The starting design was a 112-residue nanobody modelled against the CbiT subunit of bacterial precorrin-6Y C5,15-methyltransferase (decarboxylating).

Target sequence: MRALTLGRLAPAPGELLWDVGAGSGSIGIEWMRAHPSCQAIAIESHAERQRFIEHNRDALGVPGLQLVAGRAPDALARLTAPDAIFIGGGASAPGVLDACWSALKPGGRLVANAVTLQGELALAAWRDAHGGTLTRVSLAHAEPLGRFDTWRQPLPVTLYDVRKPDPAATAFTDLA

Starting nanobody: EVQLVESGGGLVQAGGSLRLSCVASGITSGLKSMAWYRQPPGNERDWVATIFGGLTFYADSVKGRFTVSRDNAKNTLYLQMNSLEPEDTATYYCWDSVREIWGQGTLVTVSS

The predicted pose of the binder on its target:
């Protein structure tokens, strides 16, 4: 799941990522490890997860990962505008998608994951308005069940990715 | 019909300040998601700043020098430009992201 998410984010040298609802900080950390000049801001509201992010950035050699303790959208105030955004959770929370979209630089990428029906509905509605791709990912691992084998089926993940249009681009779409 | 009209452009010396205005007419619901863009002579139109609700965001080249704000009572978007440099010379446009409309632009010239 992480590799697919990073592939859609497409880290490039010098670019800034917002890792919104960062959890363990894994996406922000992997983004920064893609190139020494890649920068990331992790936004996380849970104190325990914040401590985990701080530990992981130091242990994995990306001490420059900025942590913002707070809940989107309010915690996004005054942050540097990003080239890419990942929303790892809470896409259905009021104002989160709108605030992230407004902050995203024109031409930037937004990638979001959801495991809840409410999150999936919010992403599907966003896609209807803004385009992009929905992908549902379900993985099952074979594991022992007594003398037999069975499938372990984690929750499916809905992956959404979209590029924000740049209204200043030279292409005109004045088709009726 | 909604129209956007920019004003406040002109000639200013390097290091100077200028305040641009963008007045929206034909609006009944206020300004929600607005942006400033600029087009330097002979170049592409570039993003400068965005305002969404109480949130403001800036291009790296103007951060700390420019401030976007709005007055919903007057349906007016502002761009306060401080510490102007010759590279800031451009036609400045306001953009309404919700309605997807441009203003006509106002020229800013920064001389050294």
């Amino acid at each position: 799941m992480r590799a697919l998410t990073l592939g859609r984010l497409a880290p490039a040298p010098g670019e800034l990522l917002w890792d919104v609802g960062a959890g363990s900080g894994s996406i922000g950390i992997e983004w920064m490890r893609a190139h020494p000049s890649c920068q990331a801001i992790a936004i996380e509201s849970h104190a325990e997860r914040q401590r985990f992010i701080e530990h992981n950035r130091d242990a994995l050699g990306v001490p420059g990962l900025q942590l913002v303790a707070g809940r989107a959208p309010d915690a996004l105030a005054r942050l540097t505008a990003p080239d890419a955004i990942f929303i790892g959770g809470g896409a259905s929370a009021p104002g989160v998608l709108d605030a992230c979209w407004s902050a995203l630089k024109p031409g930037g990428r937004l990638v979001a994951n959801a495991v809840t029906l409410q999150g999936e509905l919010a992403l599907a509605a966003w896609r209807d308005a803004h385009g992009g791709t929905l992908t549902r990912v379900s993985l099952a691992h074979a594991e022992p069940l007594g003398r037999f084998d069975t499938w372990r089926q984690p929750l499916p993940v809905t992956l959404y990715d979209v590029r924000k249009p740049d209204p200043a681009a030279t292409a005109f779409t004045d088709l009726a | 019909e909604v129209q956007l009209v920019e004003s406040g452009g002109g000639l200013v010396q390097a290091g100077g300040s200028l305040r641009l205005s963008c007045v929206a007419s034909g609006i009944t619901s206020g300004l929600k998601s607005m942006a400033w863009y600029r087009q330097p002579p002979g170049n592409e139109r570039d993003w400068v700043a965005t305002i969404f609700g109480g949130l403001t965001f800036y291009a790296d080249s103007v951060k700390g020098r420019f401030t976007v704000s709005r007055d919903n009572a007057k349906n007016t978007l502002y761009l306060q430009m401080n510490s102007l440099e010759p590279e800031d010379t451009a036609t400045y446009y306001c953009w309404d992201s919700v309605r997807e409309i441009w203003g006509q632009g106002t020229l800013v010239t920064v001389s050294s």

Numbering runs sequentially along each chain, without an antibody scheme. In the binder's CDR2, Thr50, Phe52 and Phe57 lay along the target helix bearing Asp98, Ala99, Ser102 and Ala103. Framework residues Tyr37, Arg45 and Trp102, with Trp95 of CDR3, gathered around target Pro167 and Ala168, while binder Trp47, Asp60 and Lys63 met the target loops around Thr80 and Lys105. All structures and binding effects here come from computation, not experiment.

## Phe57 to Ser

Binder Phe57 rested against target Trp18 and Ala103. Changing it to Ser was predicted to weaken binding greatly. No reliable pose emerged, probably because a small hydroxyl group could not replace the ring's hydrophobic surface.

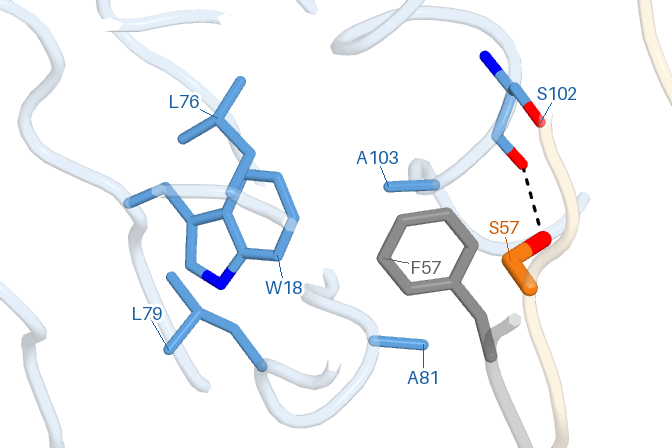
Phe57 (gray) to Ser (orange), with target residues including Trp18 and Ala103 in blue. Each close-up shows one of several predicted models, with close polar atoms joined by dashes; some don't hold up in repeat predictions, and the text doesn't count them.

## Thr50 to Pro

Binder Thr50, which touched target Ser102, became Pro. The variant ranked far lower than the starting design and could not be placed confidently. Proline removes both a hydroxyl and a backbone NH, and either may have mattered.

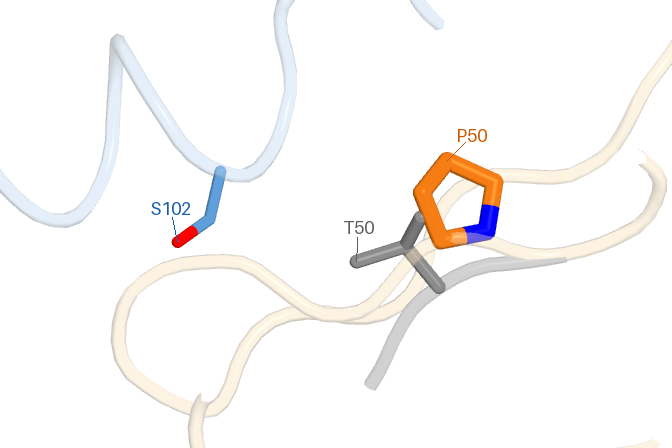
Thr50 to Pro, overlaid on the earlier pose beside target Ser102.

## Thr56 to Pro

Thr56 in CDR2 only grazed target Arg78. Pro here brought a large predicted loss, with no dependable pose. With so little contact to lose, a distorted loop seemed the likelier cause.

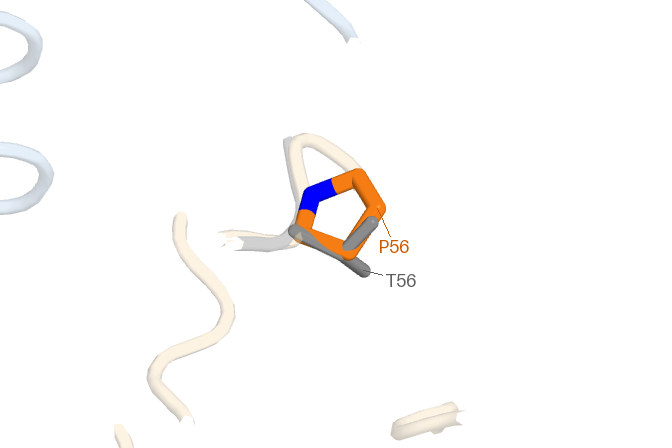
Thr56 to Pro, with no target residue near enough to draw.

## Thr56 to Gln, Phe57 to Trp and Trp95 to Ile

Binder Thr56 brushed target Arg78, Phe57 met Trp18 and Ala103, and Trp95 leaned on Pro167. Replacing all three was predicted to weaken binding sharply. The pose was uncertain, and no single change could be blamed.

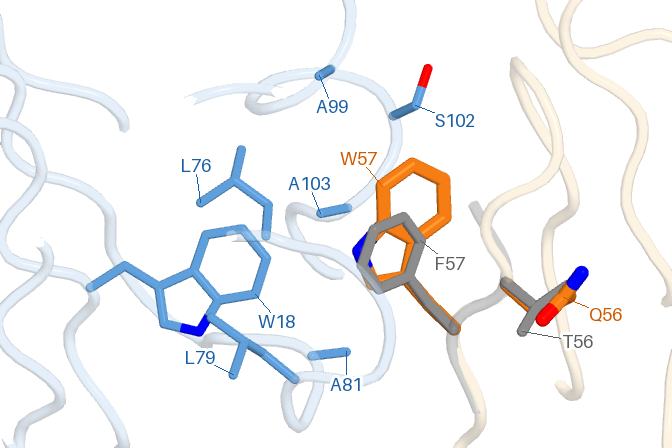
Phe57 to Trp and Thr56 to Gln, overlaid on the earlier pose near target Trp18 and Ala103.

## Phe57 to Leu

Leu replaced the binder ring that touched target Trp18 and Ala103. This variant ranked far lower and lacked a convincing pose. Hydrophobicity alone was apparently insufficient, suggesting a need for a broad aromatic face.

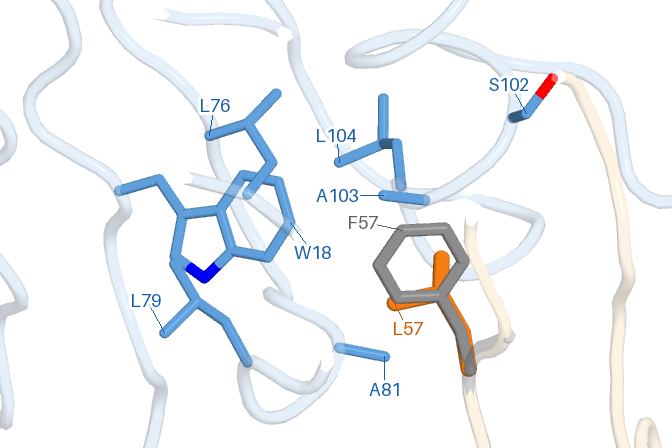
Phe57 to Leu, overlaid on the earlier pose near target Trp18 and Ala103.

## Thr56 to Asn

Binder Thr56, at the edge of target Arg78, became Asn. The result was a predicted loss, with no settled pose. Asn's different backbone preferences may have disturbed CDR2, though the contacts offered no explanation.

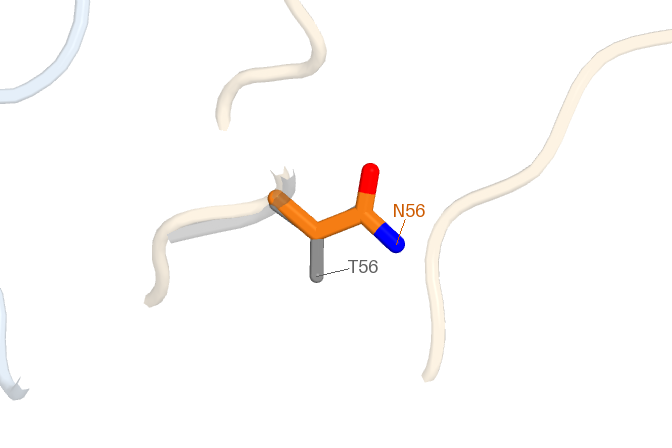
Thr56 to Asn, with no target residue within drawing range.

## Trp95 to Glu

Binder Trp95 lay against target Pro167. With Glu in its place, the design ranked far lower and had no trustworthy pose. Aromatic rings stack well on proline, and a carboxylate was probably a poor substitute.

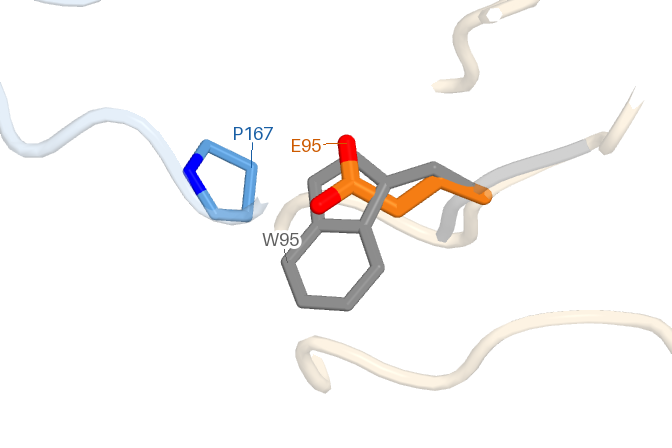
Trp95 to Glu, overlaid on the earlier pose beside target Pro167.

## Ser97 to Glu

Ser97 in CDR3 had no consistent target contact. Changing it to Glu was predicted to strengthen binding greatly, and this variant replaced the starting design as the incumbent. Glu97 formed a salt bridge with target Lys164. Its length and negative charge likely gave an idle position a way to anchor the loop.

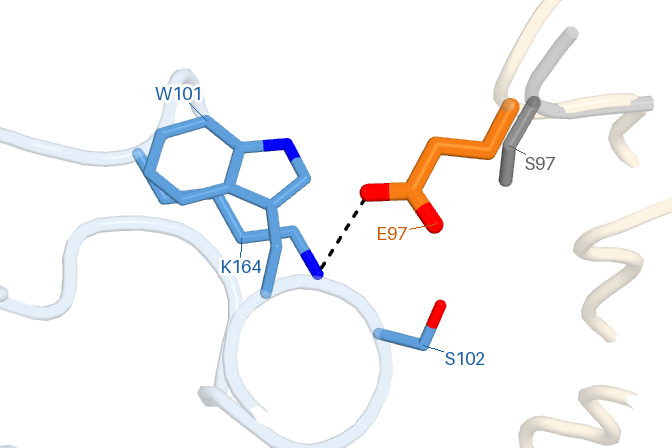
Ser97 to Glu, with target Trp101, Ser102 and Lys164.

## Phe52 to Leu, Leu55 to Glu and Glu97 to Asp

Binder Phe52 covered target Asp98, Ala99 and Ser102, Leu55 touched Ala77, and Glu97 paired with Lys164. Together the changes gave a large predicted loss and no reliable pose. Charge beside Ala77, a shorter reach toward Lys164 or the missing ring could each have contributed.

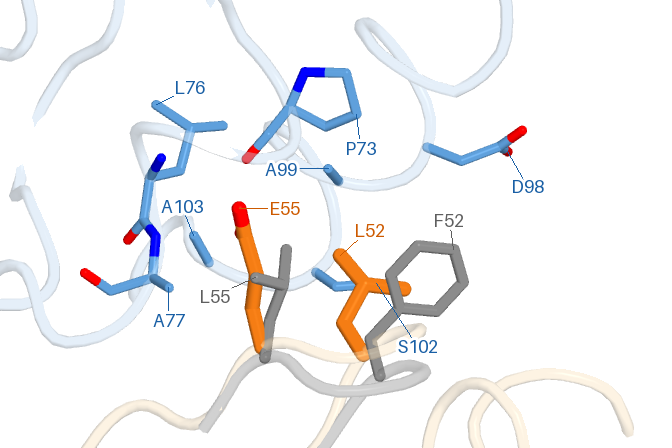
Phe52 to Leu and Leu55 to Glu, overlaid on the earlier pose near target Ala77, Asp98 and Ala99.

## Ser33 to Leu

In the incumbent, Ser33 of CDR1 hydrogen-bonded to target Ser102. The Leu variant ranked lower. Both Leu33 and binder Phe57 now pressed against Ser102, but that packing apparently did not repay the lost hydrogen bond.

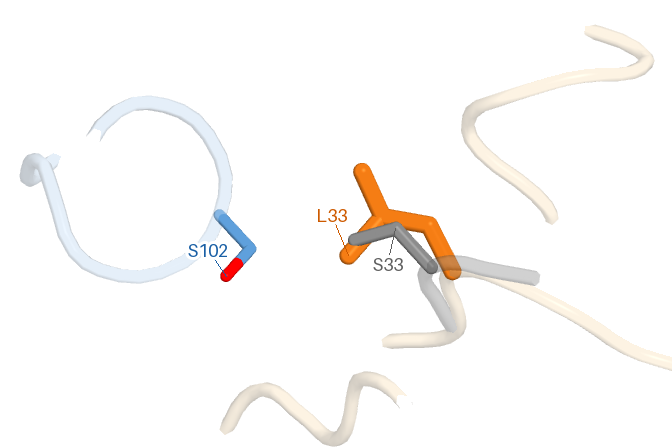
Ser33 to Leu, beside target Ser102.

## Phe57 to Trp

Binder Phe57, against target Trp18 and Ala103, became Trp, this time as a lone change. A predicted gain made this the incumbent, with Glu97 retained. Trp57 kept the old contacts, added packing against target Leu76 and Ser102, and hydrogen-bonded to the Leu76 backbone. Binder Leu55 also reached target Pro73. The indole probably helped by offering a larger face and an NH donor that Phe lacks.

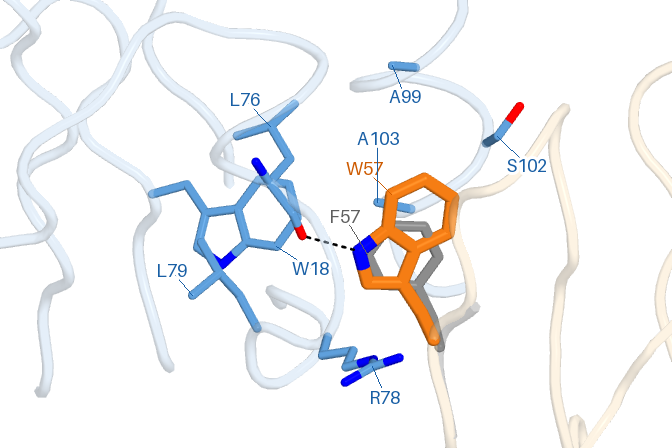
Phe57 to Trp, among target Trp18, Leu76, Ser102 and Ala103.

## Thr56 to Ala

Binder Thr56, still just skimming target Arg78, was trimmed to Ala. Predicted binding was essentially unchanged, so the incumbent stayed. Ala56 made the same marginal contact, while Trp57 lost its packing against target Leu76. The Thr side chain itself seemed to contribute little.

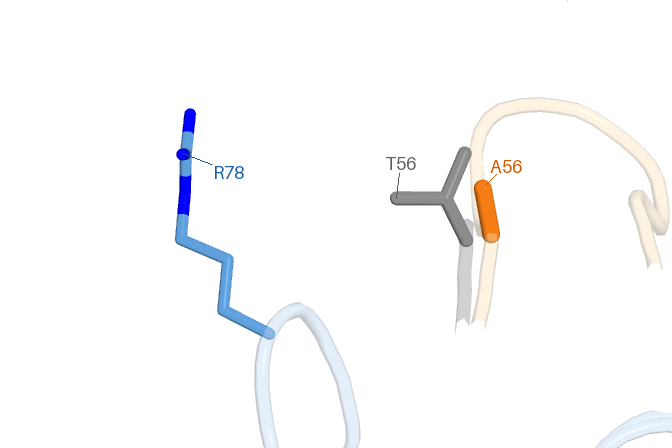
Thr56 to Ala, near target Arg78.

## Phe52 to Ile

Ile replaced the binder ring lying over target Asp98, Ala99 and Ser102. The variant ranked far below the incumbent and could not be positioned with confidence. Ile branches right next to the backbone, a shape that may have fitted poorly against this helix.

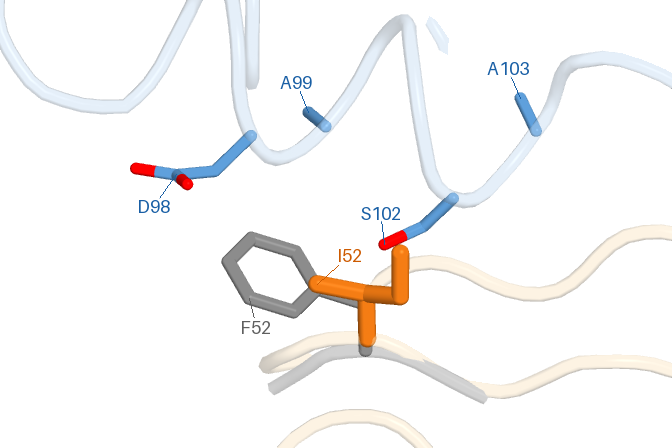
Phe52 to Ile, overlaid on the earlier pose near target Asp98, Ala99 and Ser102.

## Thr50 to Asp

Binder Thr50, tucked against target Ser102, became Asp. Binding was predicted to weaken greatly, even though Asp50 kept that contact and formed a salt bridge with target Lys164. Binder Phe52 lost its contact with Ser102. Burying a carboxylate near a lysine already paired with Glu97 may have cost more than the new bridge returned.

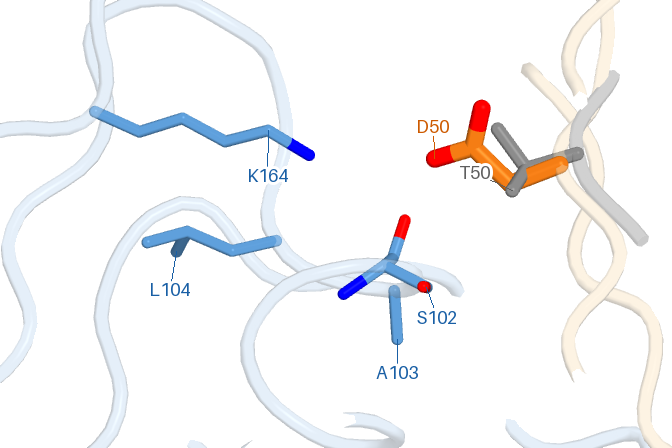
Thr50 to Asp, with target Ser102 and Lys164.

## Leu55 to His

Binder Leu55 sat against target Pro73 and Ala77. His produced a predicted loss. It kept both contacts, reached Leu76 and hydrogen-bonded to the Pro73 backbone, while binder Trp47 gained packing against target Lys105. However, Trp57 stopped packing against Leu76. The cost of stripping water from a polar ring may have outweighed the additions.

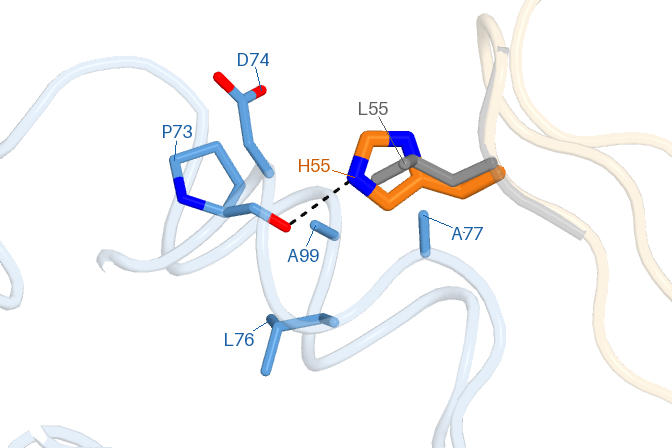
Leu55 to His, near target Pro73, Leu76 and Ala77.

## Thr50 to Ser, Leu55 to Asn and Trp57 to Asn

Binder Thr50 touched target Ser102, Leu55 met Pro73 and Ala77, and Trp57 spanned Trp18, Leu76, Ser102 and Ala103. The combined variant ranked far lower, with no clear pose. Removing so much nonpolar surface from CDR2 was a plausible cause, though the individual effects were inseparable.

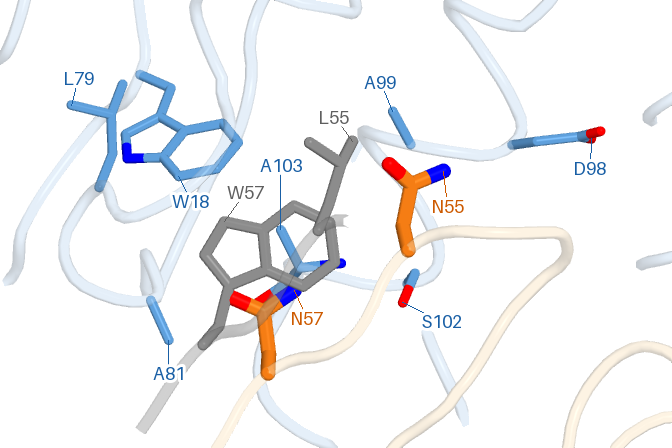
Trp57 to Asn and Leu55 to Asn, near target Trp18, Ser102 and Ala103.

## Phe52 to Tyr, Leu55 to Met and Glu100 to Lys

Binder Phe52 lay on target Asp98, Ala99 and Ser102, Leu55 touched Pro73 and Ala77, and Glu100 in CDR3 had no steady partner. The combination was predicted to strengthen binding and became the incumbent. Tyr52 and Met55 kept the old contacts, with Met55 also reaching target Ala99. Lys100 found no lasting contact, and Trp57 lost its packing against Leu76. The longer, flexible Met may have fitted better, but none of the three could be credited separately.

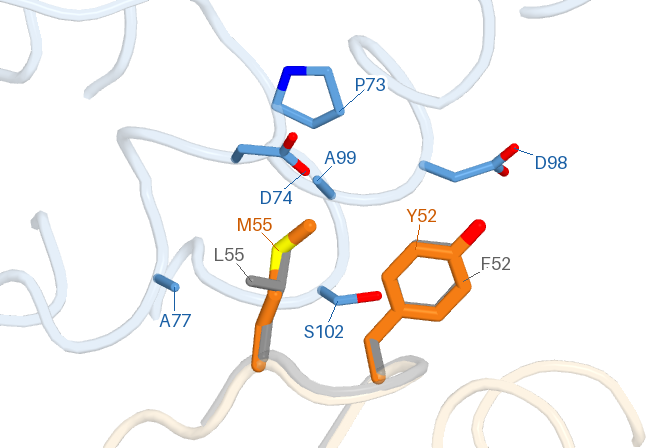
Phe52 to Tyr and Leu55 to Met, near target Pro73, Ala77, Asp98 and Ala99.

## Tyr52 to Leu

Binder Tyr52, covering target Asp98, Ala99 and Ser102, became Leu. The variant ranked about level with the incumbent, which was retained. Leu52 touched the same residues, suggesting that neither the ring nor its hydroxyl was essential in this background.

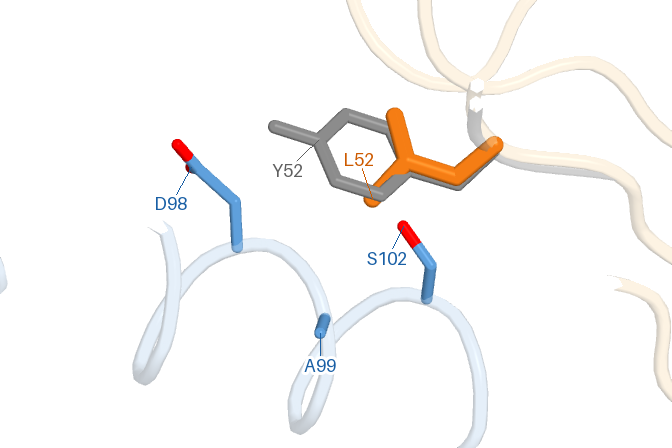
Tyr52 to Leu, with target Asp98, Ala99 and Ser102.

## The resulting design

The best design carried Ser97 to Glu, Phe57 to Trp, Phe52 to Tyr, Leu55 to Met and Glu100 to Lys. It ranked far higher than the start, with a confidently predicted interface.

Final sequence: EVQLVESGGGLVQAGGSLRLSCVASGITSGLKSMAWYRQPPGNERDWVATIYGGMTWYADSVKGRFTVSRDNAKNTLYLQMNSLEPEDTATYYCWDEVRKIWGQGTLVTVSS

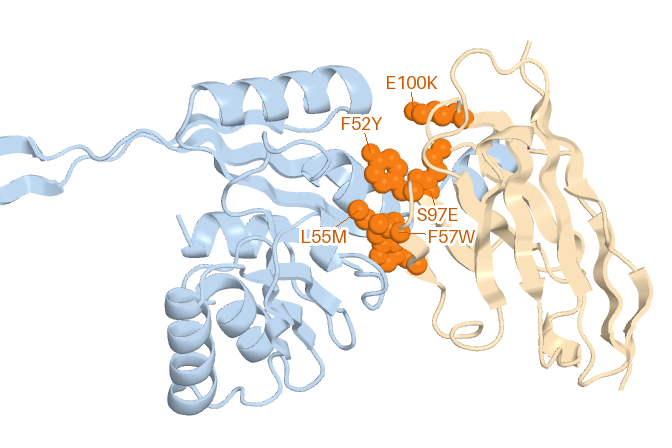
The whole final complex, with the target pale blue, the binder pale orange and the changed side chains as orange spheres.

The predictions most clearly favored Glu at binder position 97, paired with target Lys164, and Trp at 57, lying against target Trp18 and Ala103 and hydrogen-bonding to the Leu76 backbone. Around target Ser102, they favored the small, neutral hydroxyl side chains of binder Ser33 and Thr50. Position 55 suited nonpolar Leu or Met, and position 52 accepted Phe, Tyr or, in the final background, Leu. Binder Trp95 was best kept against target Pro167, alongside the framework contacts, whose residues were never varied.

The changes to avoid, by these predictions, were smaller nonaromatic residues at 57, Ile at 52, His at 55, Leu at 33, Pro at 50 or 56, Asn at 56, and acids at 50 or 95. An extra salt bridge or hydrogen bond was not enough in itself. The favored designs added polar contacts while keeping a largely nonpolar CDR2 surface against the target's helices.